Student: The target is the bacterial UPF0102 protein A2X37_01350: MTRIATGKKAEDMAAEYLQAKGMIVIERNFRAKTGEIDLIARDADEIVFVEVRARASSGYGGAAASVDASKRRKVVRAASVWLAARGWDGPCRFDVVAVQGGRLEHIPGAFEADSR

The starting nanobody, numbered sequentially along its chain, is: QVQLVESGGGLVQAGGSLRLSCAASRSSIRYYFMGWYRQAPGKQRELVADILLPDWTQYADSVKGRFTIARDNAKNTAYLQMNSLKPEDTAVYYCNAQRLDDIDIDLWGQGTQVTVSS

Predicted complex (target, then binder):
């Protein structure tokens, strides 16, 4: 099947998982010219920017949760645009949800906005 | 249109420090992503550091821990503090300003040469 169909299923699974954990999914597929964000959610008083990774089977095990530096930069730039547009000055974090074969791994705070 | 003027480049020995400045005019940098890029001879221009809104900073792996980007909105100037310089840092350094994504403005200064001798 297509990567778009696989990615959509992984995103749906991630959204359902986050909602089951008590988070509120605010927005999906936010796009800016500088990058995009798969899911934006609220966890209590914190905004959570979520990168969803759908991994093709390799036969060796679970999904790799890493996000390369170029992708992280794009996500952080898109988040900066979203925060400015919504006027949010509260806490935020970046999570990764990795999905492979119907299994899901949630990594809270997977990377920082500052790369210091 | 914002105009960018870089300064602070020069010749320095390995292990030394330089501070680059990027003075902006005609518009406030508070509404821009500010960045420093560099280009060595025969290489593509690469990101060195940028500073986003509100003040999130990002660095290339090759400069982490040695370089620091900052902005001073009152002086309308962005800075790149470069410490522990290496010959591999030799390049022309360019200041970049990018407006928020709903305005596609991507502006460059003329560049300032940094040369690090061994």
């Amino acid at each position: 099947m297509t990567r778009i169909a696989t990615g959509k299923k992984a995103e749906d699974m991630a959204a359902e998982y986050l909602q089951a954990k008590g988070m509120i999914v605010i927005e999906r597929n936010f796009r800016a010219k500088t990058g995009e964000i798969d899911l934006i959610a609220r966890d209590a008083d914190e905004i959570v920017f979520v990168e969803v990774r759908a991994r093709a089977s390799s036969g060796y095990g679970g999904a790799a949760a890493s996000v390369d530096a170029s992708k992280r930069r794009k996500v952080v730039r898109a988040a900066s645009v979203w925060l400015a547009a919504r006027g949010w000055d509260g806490p935020c974090r970046f999570d990764v949800v990795a999905v492979q074969g119907g299994r899901l791994e949630h990594i809270p705070g997977a990377f920082e906005a500052d790369s210091r | 249109q914002v105009q960018l003027v870089e300064s602070g480049g020069g010749l320095v020995q390995a292990g030394g420090s330089l501070r680059l400045s990027c003075a902006a005019s005609r518009s406030s940098i508070r509404y821009y992503f500010m960045g420093w890029y560099r280009q060595a001879p025969g290489k593509q221009r690469e990101l060195v550091a940028d500073i986003l809104l509100p003040d999130w900073t990002q660095y290339a792996d090759s400069v982490k821990g040695r370089f620091t980007i900052a902005r001073d909105n009152a002086k309308n100037t962005a800075y790149l503090q470069m410490n522990s310089l290496k010959p591999e840092d030799t390049a022309v350094y360019y200041c970049n300003a990018q407006r928020l994504d709903d305005i596609d403005i991507d502006l460059w200064g003329q560049g300032t040469q940094v040369t690090v001798s061994s």

Where do they meet?

Tutor: The site spans a target helix carrying R73, R77 and S80, nearby C92 and F94, the loop at K33, and the tail from A113 to R116. The binder's CDR2 makes most of the contacts. All structures and outcomes here come from computation, not experiment. Each round's substitutions are made in the reference, the best binder so far.

Student: Round 1 is T57N+D101Y. In CDR2, T57 hydrogen-bonds through its backbone to target D114 and S115. In CDR3, D101 grazes target K33.

Tutor: Predicted binding is greatly reduced, and no reliable pose emerges. Asparagine might disturb the backbone pairing with the tail, but the two effects cannot be separated.

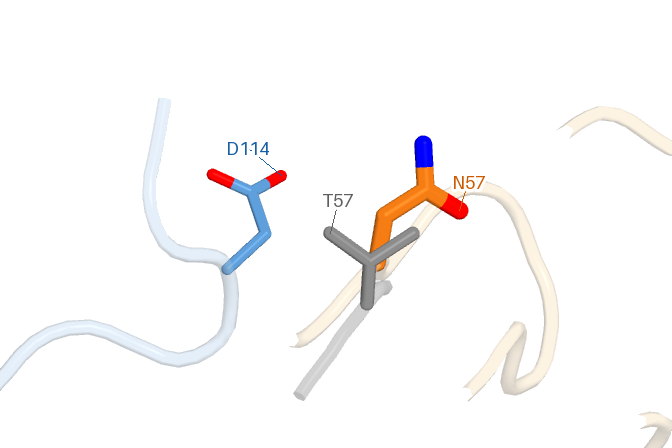
T57N near target D114, with the old side chain gray, the new one orange and the target blue. These views use one predicted model apiece and draw its polar contacts as dashes; some don't hold up in repeat predictions, and the text doesn't count them.

Student: Round 2 is D50M+P54S, both in CDR2. D50 forms salt bridges with target R73 and R77, while P54 brushes target S80.

Tutor: This is predicted to bind worse, with its placement uncertain. Methionine cannot balance the arginines' charge, and serine may loosen the loop, so either could contribute.

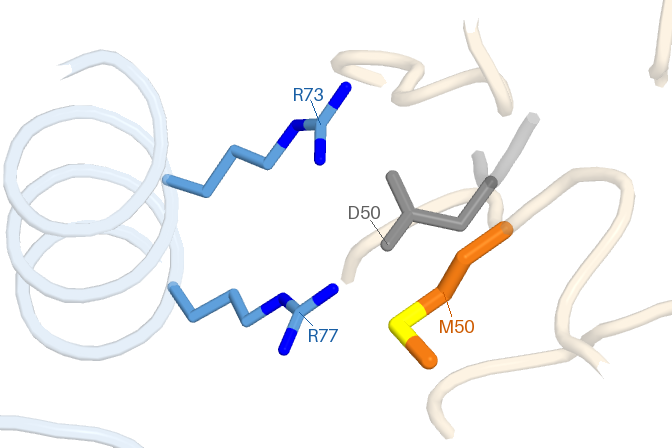
D50M beside target R73 and R77.

Student: Round 3 is Y59L+D104N. Y59, in CDR2, has a backbone hydrogen bond to target S115 and rests against R116. D104, in CDR3, makes a salt bridge with target K33.

Tutor: Predicted binding is essentially unchanged, so the reference stays. Leucine keeps the backbone bond but loses R116, and asparagine hardly reaches K33. Both lost contacts seem dispensable here.

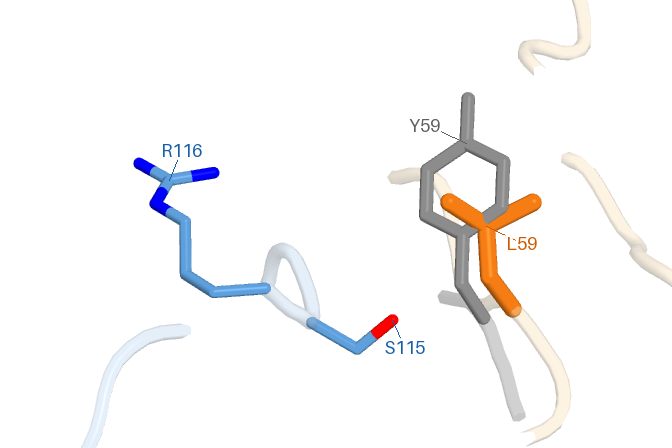
Y59L beside target S115 and R116.

Student: Round 4 tries Y59R alone, at that same spot on the target's tail.

Tutor: Again there is no real predicted change. Arginine forms a salt bridge with target D114 and hydrogen-bonds to the tail's backbone, and binder Q58 gains a bond to target R73. However, binder T57 loses its backbone bond to D114, so the changes may cancel.

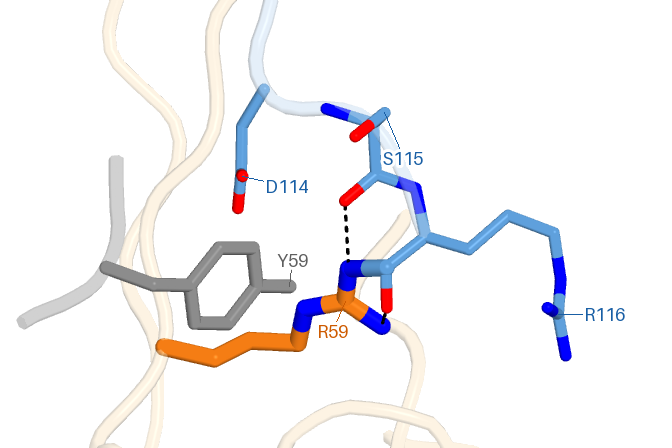
Y59R with target D114, S115 and R116.

Student: Round 5 is D101I, replacing the aspartate that grazes target K33.

Tutor: Predicted binding holds level. Isoleucine makes no lasting contact, which suggests this position contributes little.

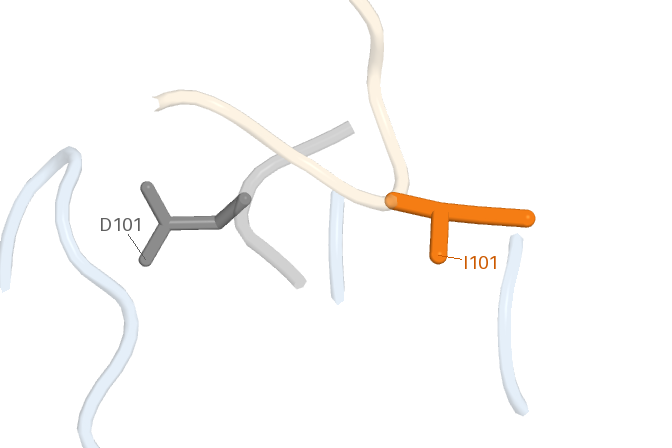
D101I, with the old binder laid onto the new pose and no target residue close enough to draw.

Student: Round 6 is F33P+D50N. F33, in CDR1, lies against target R77 and S80, and D50 pairs with the arginines.

Tutor: The predicted loss is large, with no trustworthy pose. Proline removes the aromatic ring and constrains the backbone, while asparagine removes the charge. Either or both could be responsible.

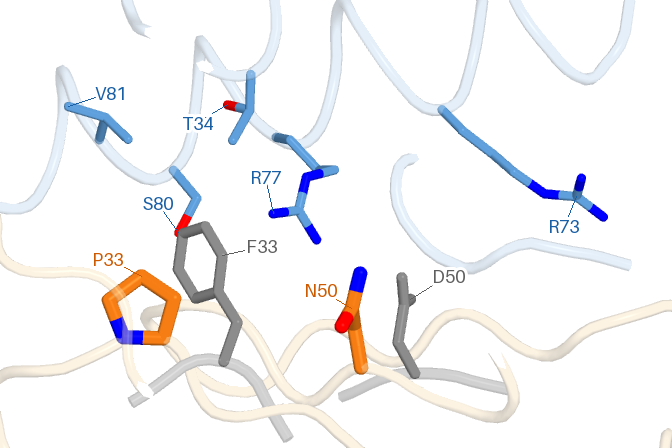
F33P+D50N near target R73, R77, S80 and V81.

Student: Round 7 is F33Y, adding a hydroxyl to that ring on the target helix.

Tutor: Predicted binding is weaker, and the pose is unresolved. The hydroxyl may be awkward to accommodate against the helix.

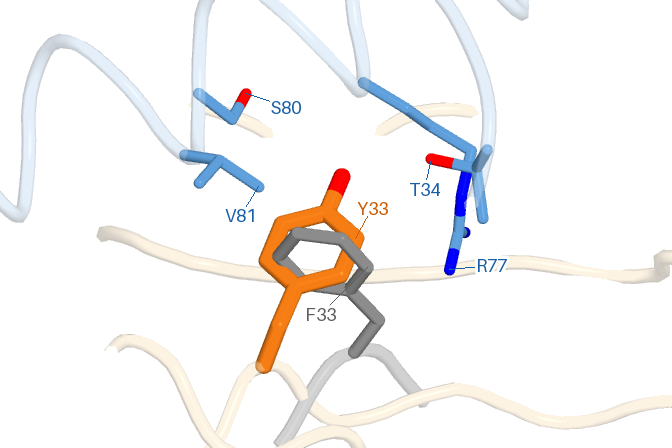
F33Y near target T34, R77, S80 and V81.

Student: Round 8 is D50E, lengthening the acid that faces target R73 and R77.

Tutor: Predicted binding is improved, and this becomes the reference. Glutamate makes the same salt bridges, so the contacts alone do not explain the gain. Its extra methylene may let the carboxylate meet the arginines with better geometry.

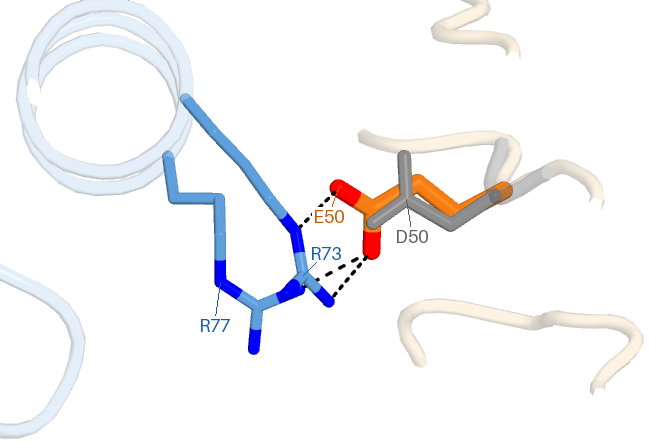
D50E with target R73 and R77.

Student: Round 9 is F33Q+W56T. F33 now touches target R77, S80 and V81. W56, in CDR2, nestles among target V76, A79, S80, L83, C92, F94 and A113.

Tutor: This is predicted to bind far worse, with no dependable pose. Threonine is probably too small for that mostly hydrophobic pocket, though losing the F33 ring may also matter.

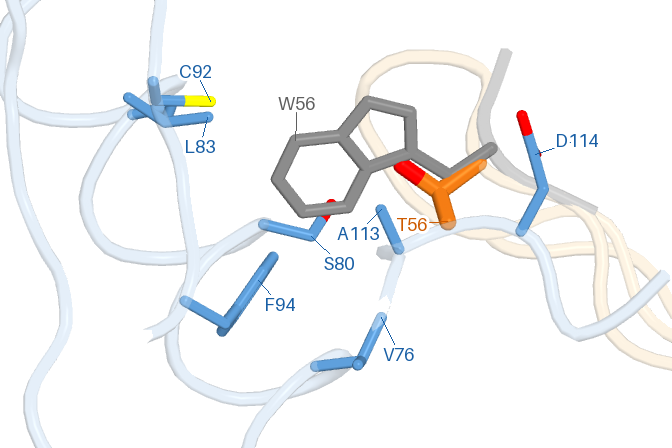
W56T, laid onto the earlier design's pose, with target V76, L83, C92 and F94.

Student: Round 10 is W56V+D102E. W56 occupies that pocket, and D102, in CDR3, only skims target K33.

Tutor: The result is another large predicted loss without a clear pose. Valine is hydrophobic but much smaller than tryptophan. Both rounds that shrink W56 suggest the pocket needs bulk, although neither isolates it.

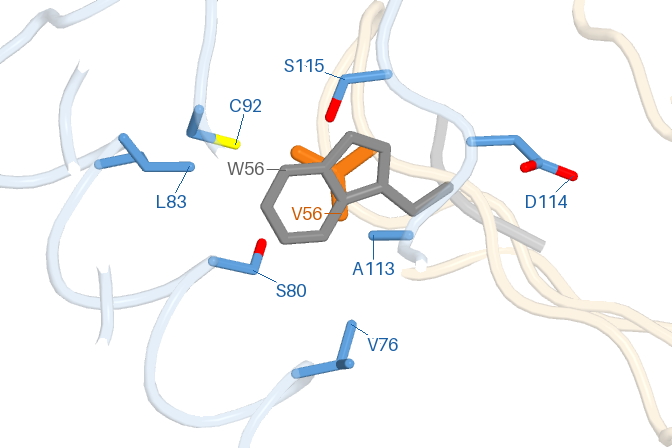
W56V near target V76, L83, C92 and A113.

Student: Round 11 is L53F, in CDR2. L53 hydrogen-bonds to target S80 through its backbone.

Tutor: Predicted binding is stronger, making this the reference. The backbone bond remains, and the ring now lies on target L83 and A84. Covering that nonpolar surface probably explains the gain, even though binder Y59 slips off target R116.

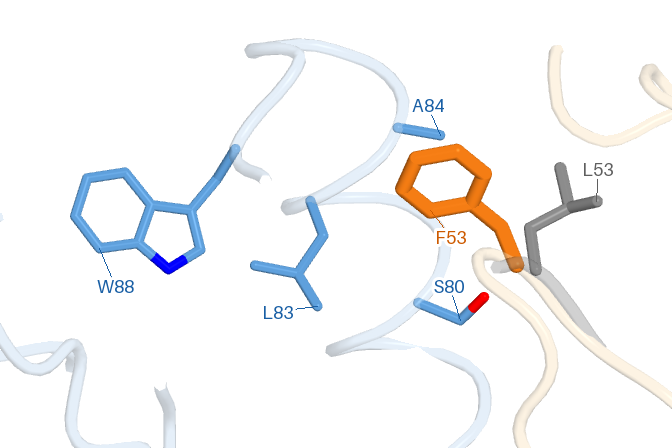
L53F with target S80, L83, A84 and W88.

Student: Round 12 is P54L, next door. P54 has no persistent target contact in this reference.

Tutor: Predicted binding drops sharply. Leucine touches target D89, a poor partner for a greasy side chain. Since the round with P54S is also a predicted loss, proline may be holding CDR2 in shape.

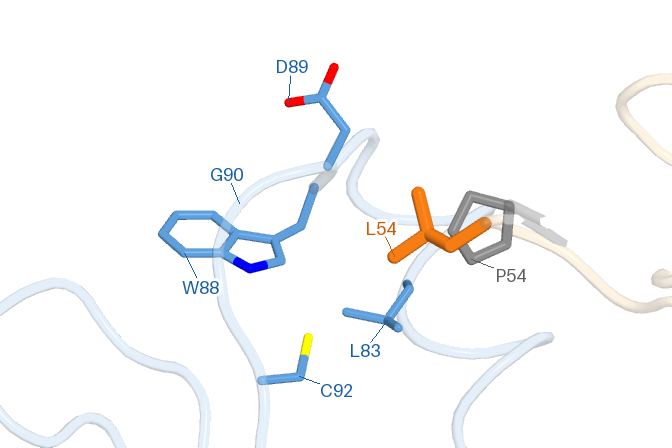
P54L near target L83, W88, D89 and C92.

Student: Round 13 is L100I+D106T, both in CDR3. L100 lightly touches target S80, V81 and A84, while D106 has no stable contact.

Tutor: This gives a predicted gain, and both substitutions enter the reference. Isoleucine settles against target V81, binder Y59 regains target R116, and T106 makes no steady contact. Better hydrophobic packing is plausible, but removing the charge at 106 could also help.

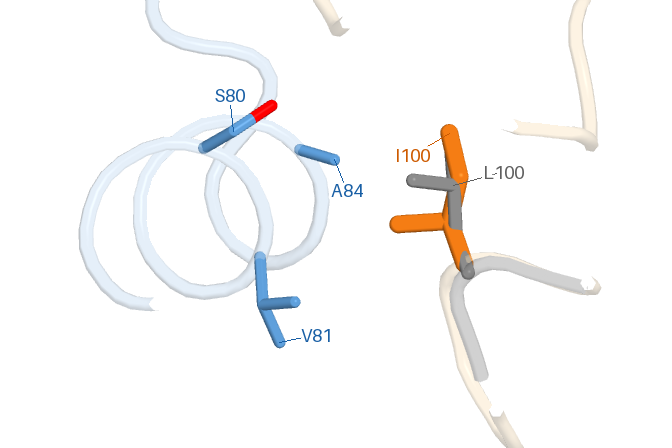
L100I with target S80, V81 and A84.

Student: Round 14 is F33Y+Q58W. F33 currently rests on target S80 and V81, and Q58, in CDR2, on target R73 and V76.

Tutor: Predicted binding is reduced. Tyrosine hydrogen-bonds to the backbone of target R77, and tryptophan touches target R73 and S115. Meanwhile, binder framework residues Y37 and L47 lose R73, and binder L52 loses target V76. The larger side chains may shift the interface. F33Y is already unfavorable alone, so the effect of Q58W is unclear.

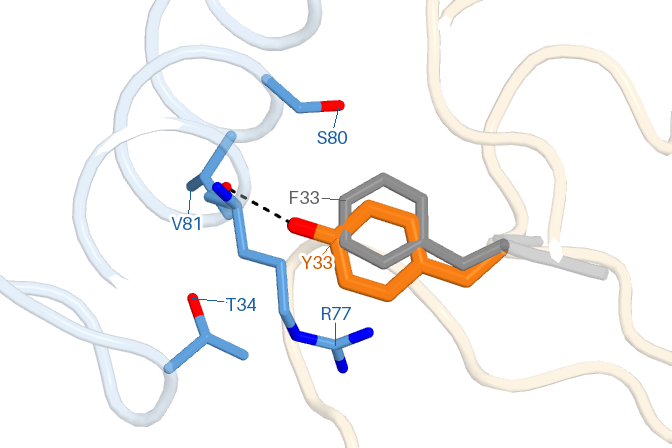
F33Y with target T34, R77, S80 and V81.

Student: Round 15 is L52F, in CDR2. L52 sits against target V76, R77 and S80.

Tutor: Predicted binding is much weaker. The ring keeps V76 and R77 but not S80. Binder Q58 gains contacts with the tail, yet Y37 and L47 lose target R73, and F33 loses target V81. Extra bulk here probably nudges the binder off its seat on the helix.

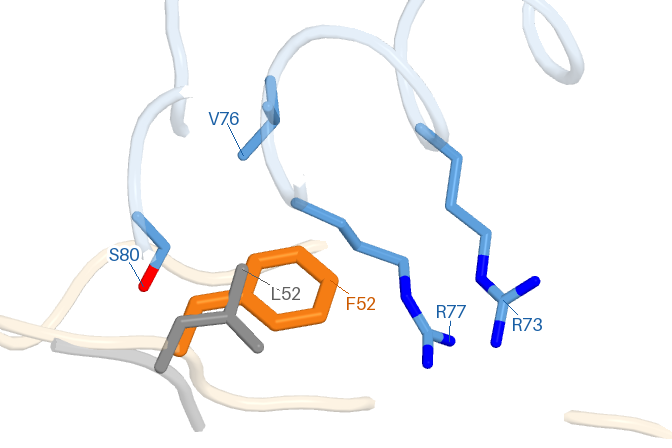
L52F with target R73, V76, R77 and S80.

Student: Round 16 is Y59Q+D104Q. Y59 contacts target S115 and R116, and D104 has its salt bridge with target K33.

Tutor: This is predicted to bind worse. Q59 scarcely meets S115, while Q104 hydrogen-bonds to K33. Binder T57 also loses a hydrogen bond to target D114, and binder D102 loses a salt bridge it has formed with K33. Both positions tolerate other substitutions, so the cost may come from loosening the tail and loop contacts together.

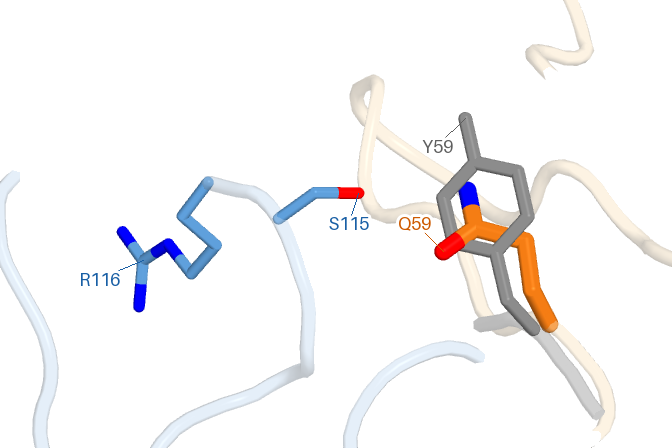
Y59Q beside target S115 and R116.

Student: Which design is best overall?

Tutor: The round 13 reference, carrying D50E+L53F+L100I+D106T, is predicted to bind far better than the start, with a confidently modelled interface. Its sequence is: QVQLVESGGGLVQAGGSLRLSCAASRSSIRYYFMGWYRQAPGKQRELVAEILFPDWTQYADSVKGRFTIARDNAKNTAYLQMNSLKPEDTAVYYCNAQRIDDIDITLWGQGTQVTVSS

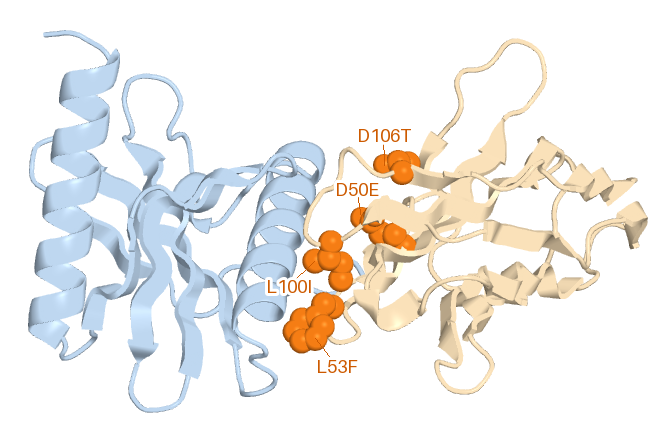
The final complex, with the target pale blue, the binder pale orange and side chains that differ from the start as orange spheres.

Student: So what does this target want from a binder?

Tutor: The predictions favor an acid at binder position 50, preferably glutamate, facing target R73 and R77, with binder Y37, L47 and Q98 also contacting those arginines. They favor nonpolar side chains sized to the helix: F33 against target S80 and V81, L52 against V76, and F53 over L83 and A84. I100 on target V81 belongs here too, though it is only tested alongside T106. W56 appears to anchor the binder in the pocket by target C92 and F94.

At the edges, the favored designs keep the backbone bonds from binder 57 and 59 to the target's tail, and CDR3 acids near target K33, although positions 59, 101 and 104 accept some variation. The predictions argue against adding a hydroxyl at 33, enlarging L52 or replacing P54 and, less directly, against neutralizing position 50 or shrinking W56.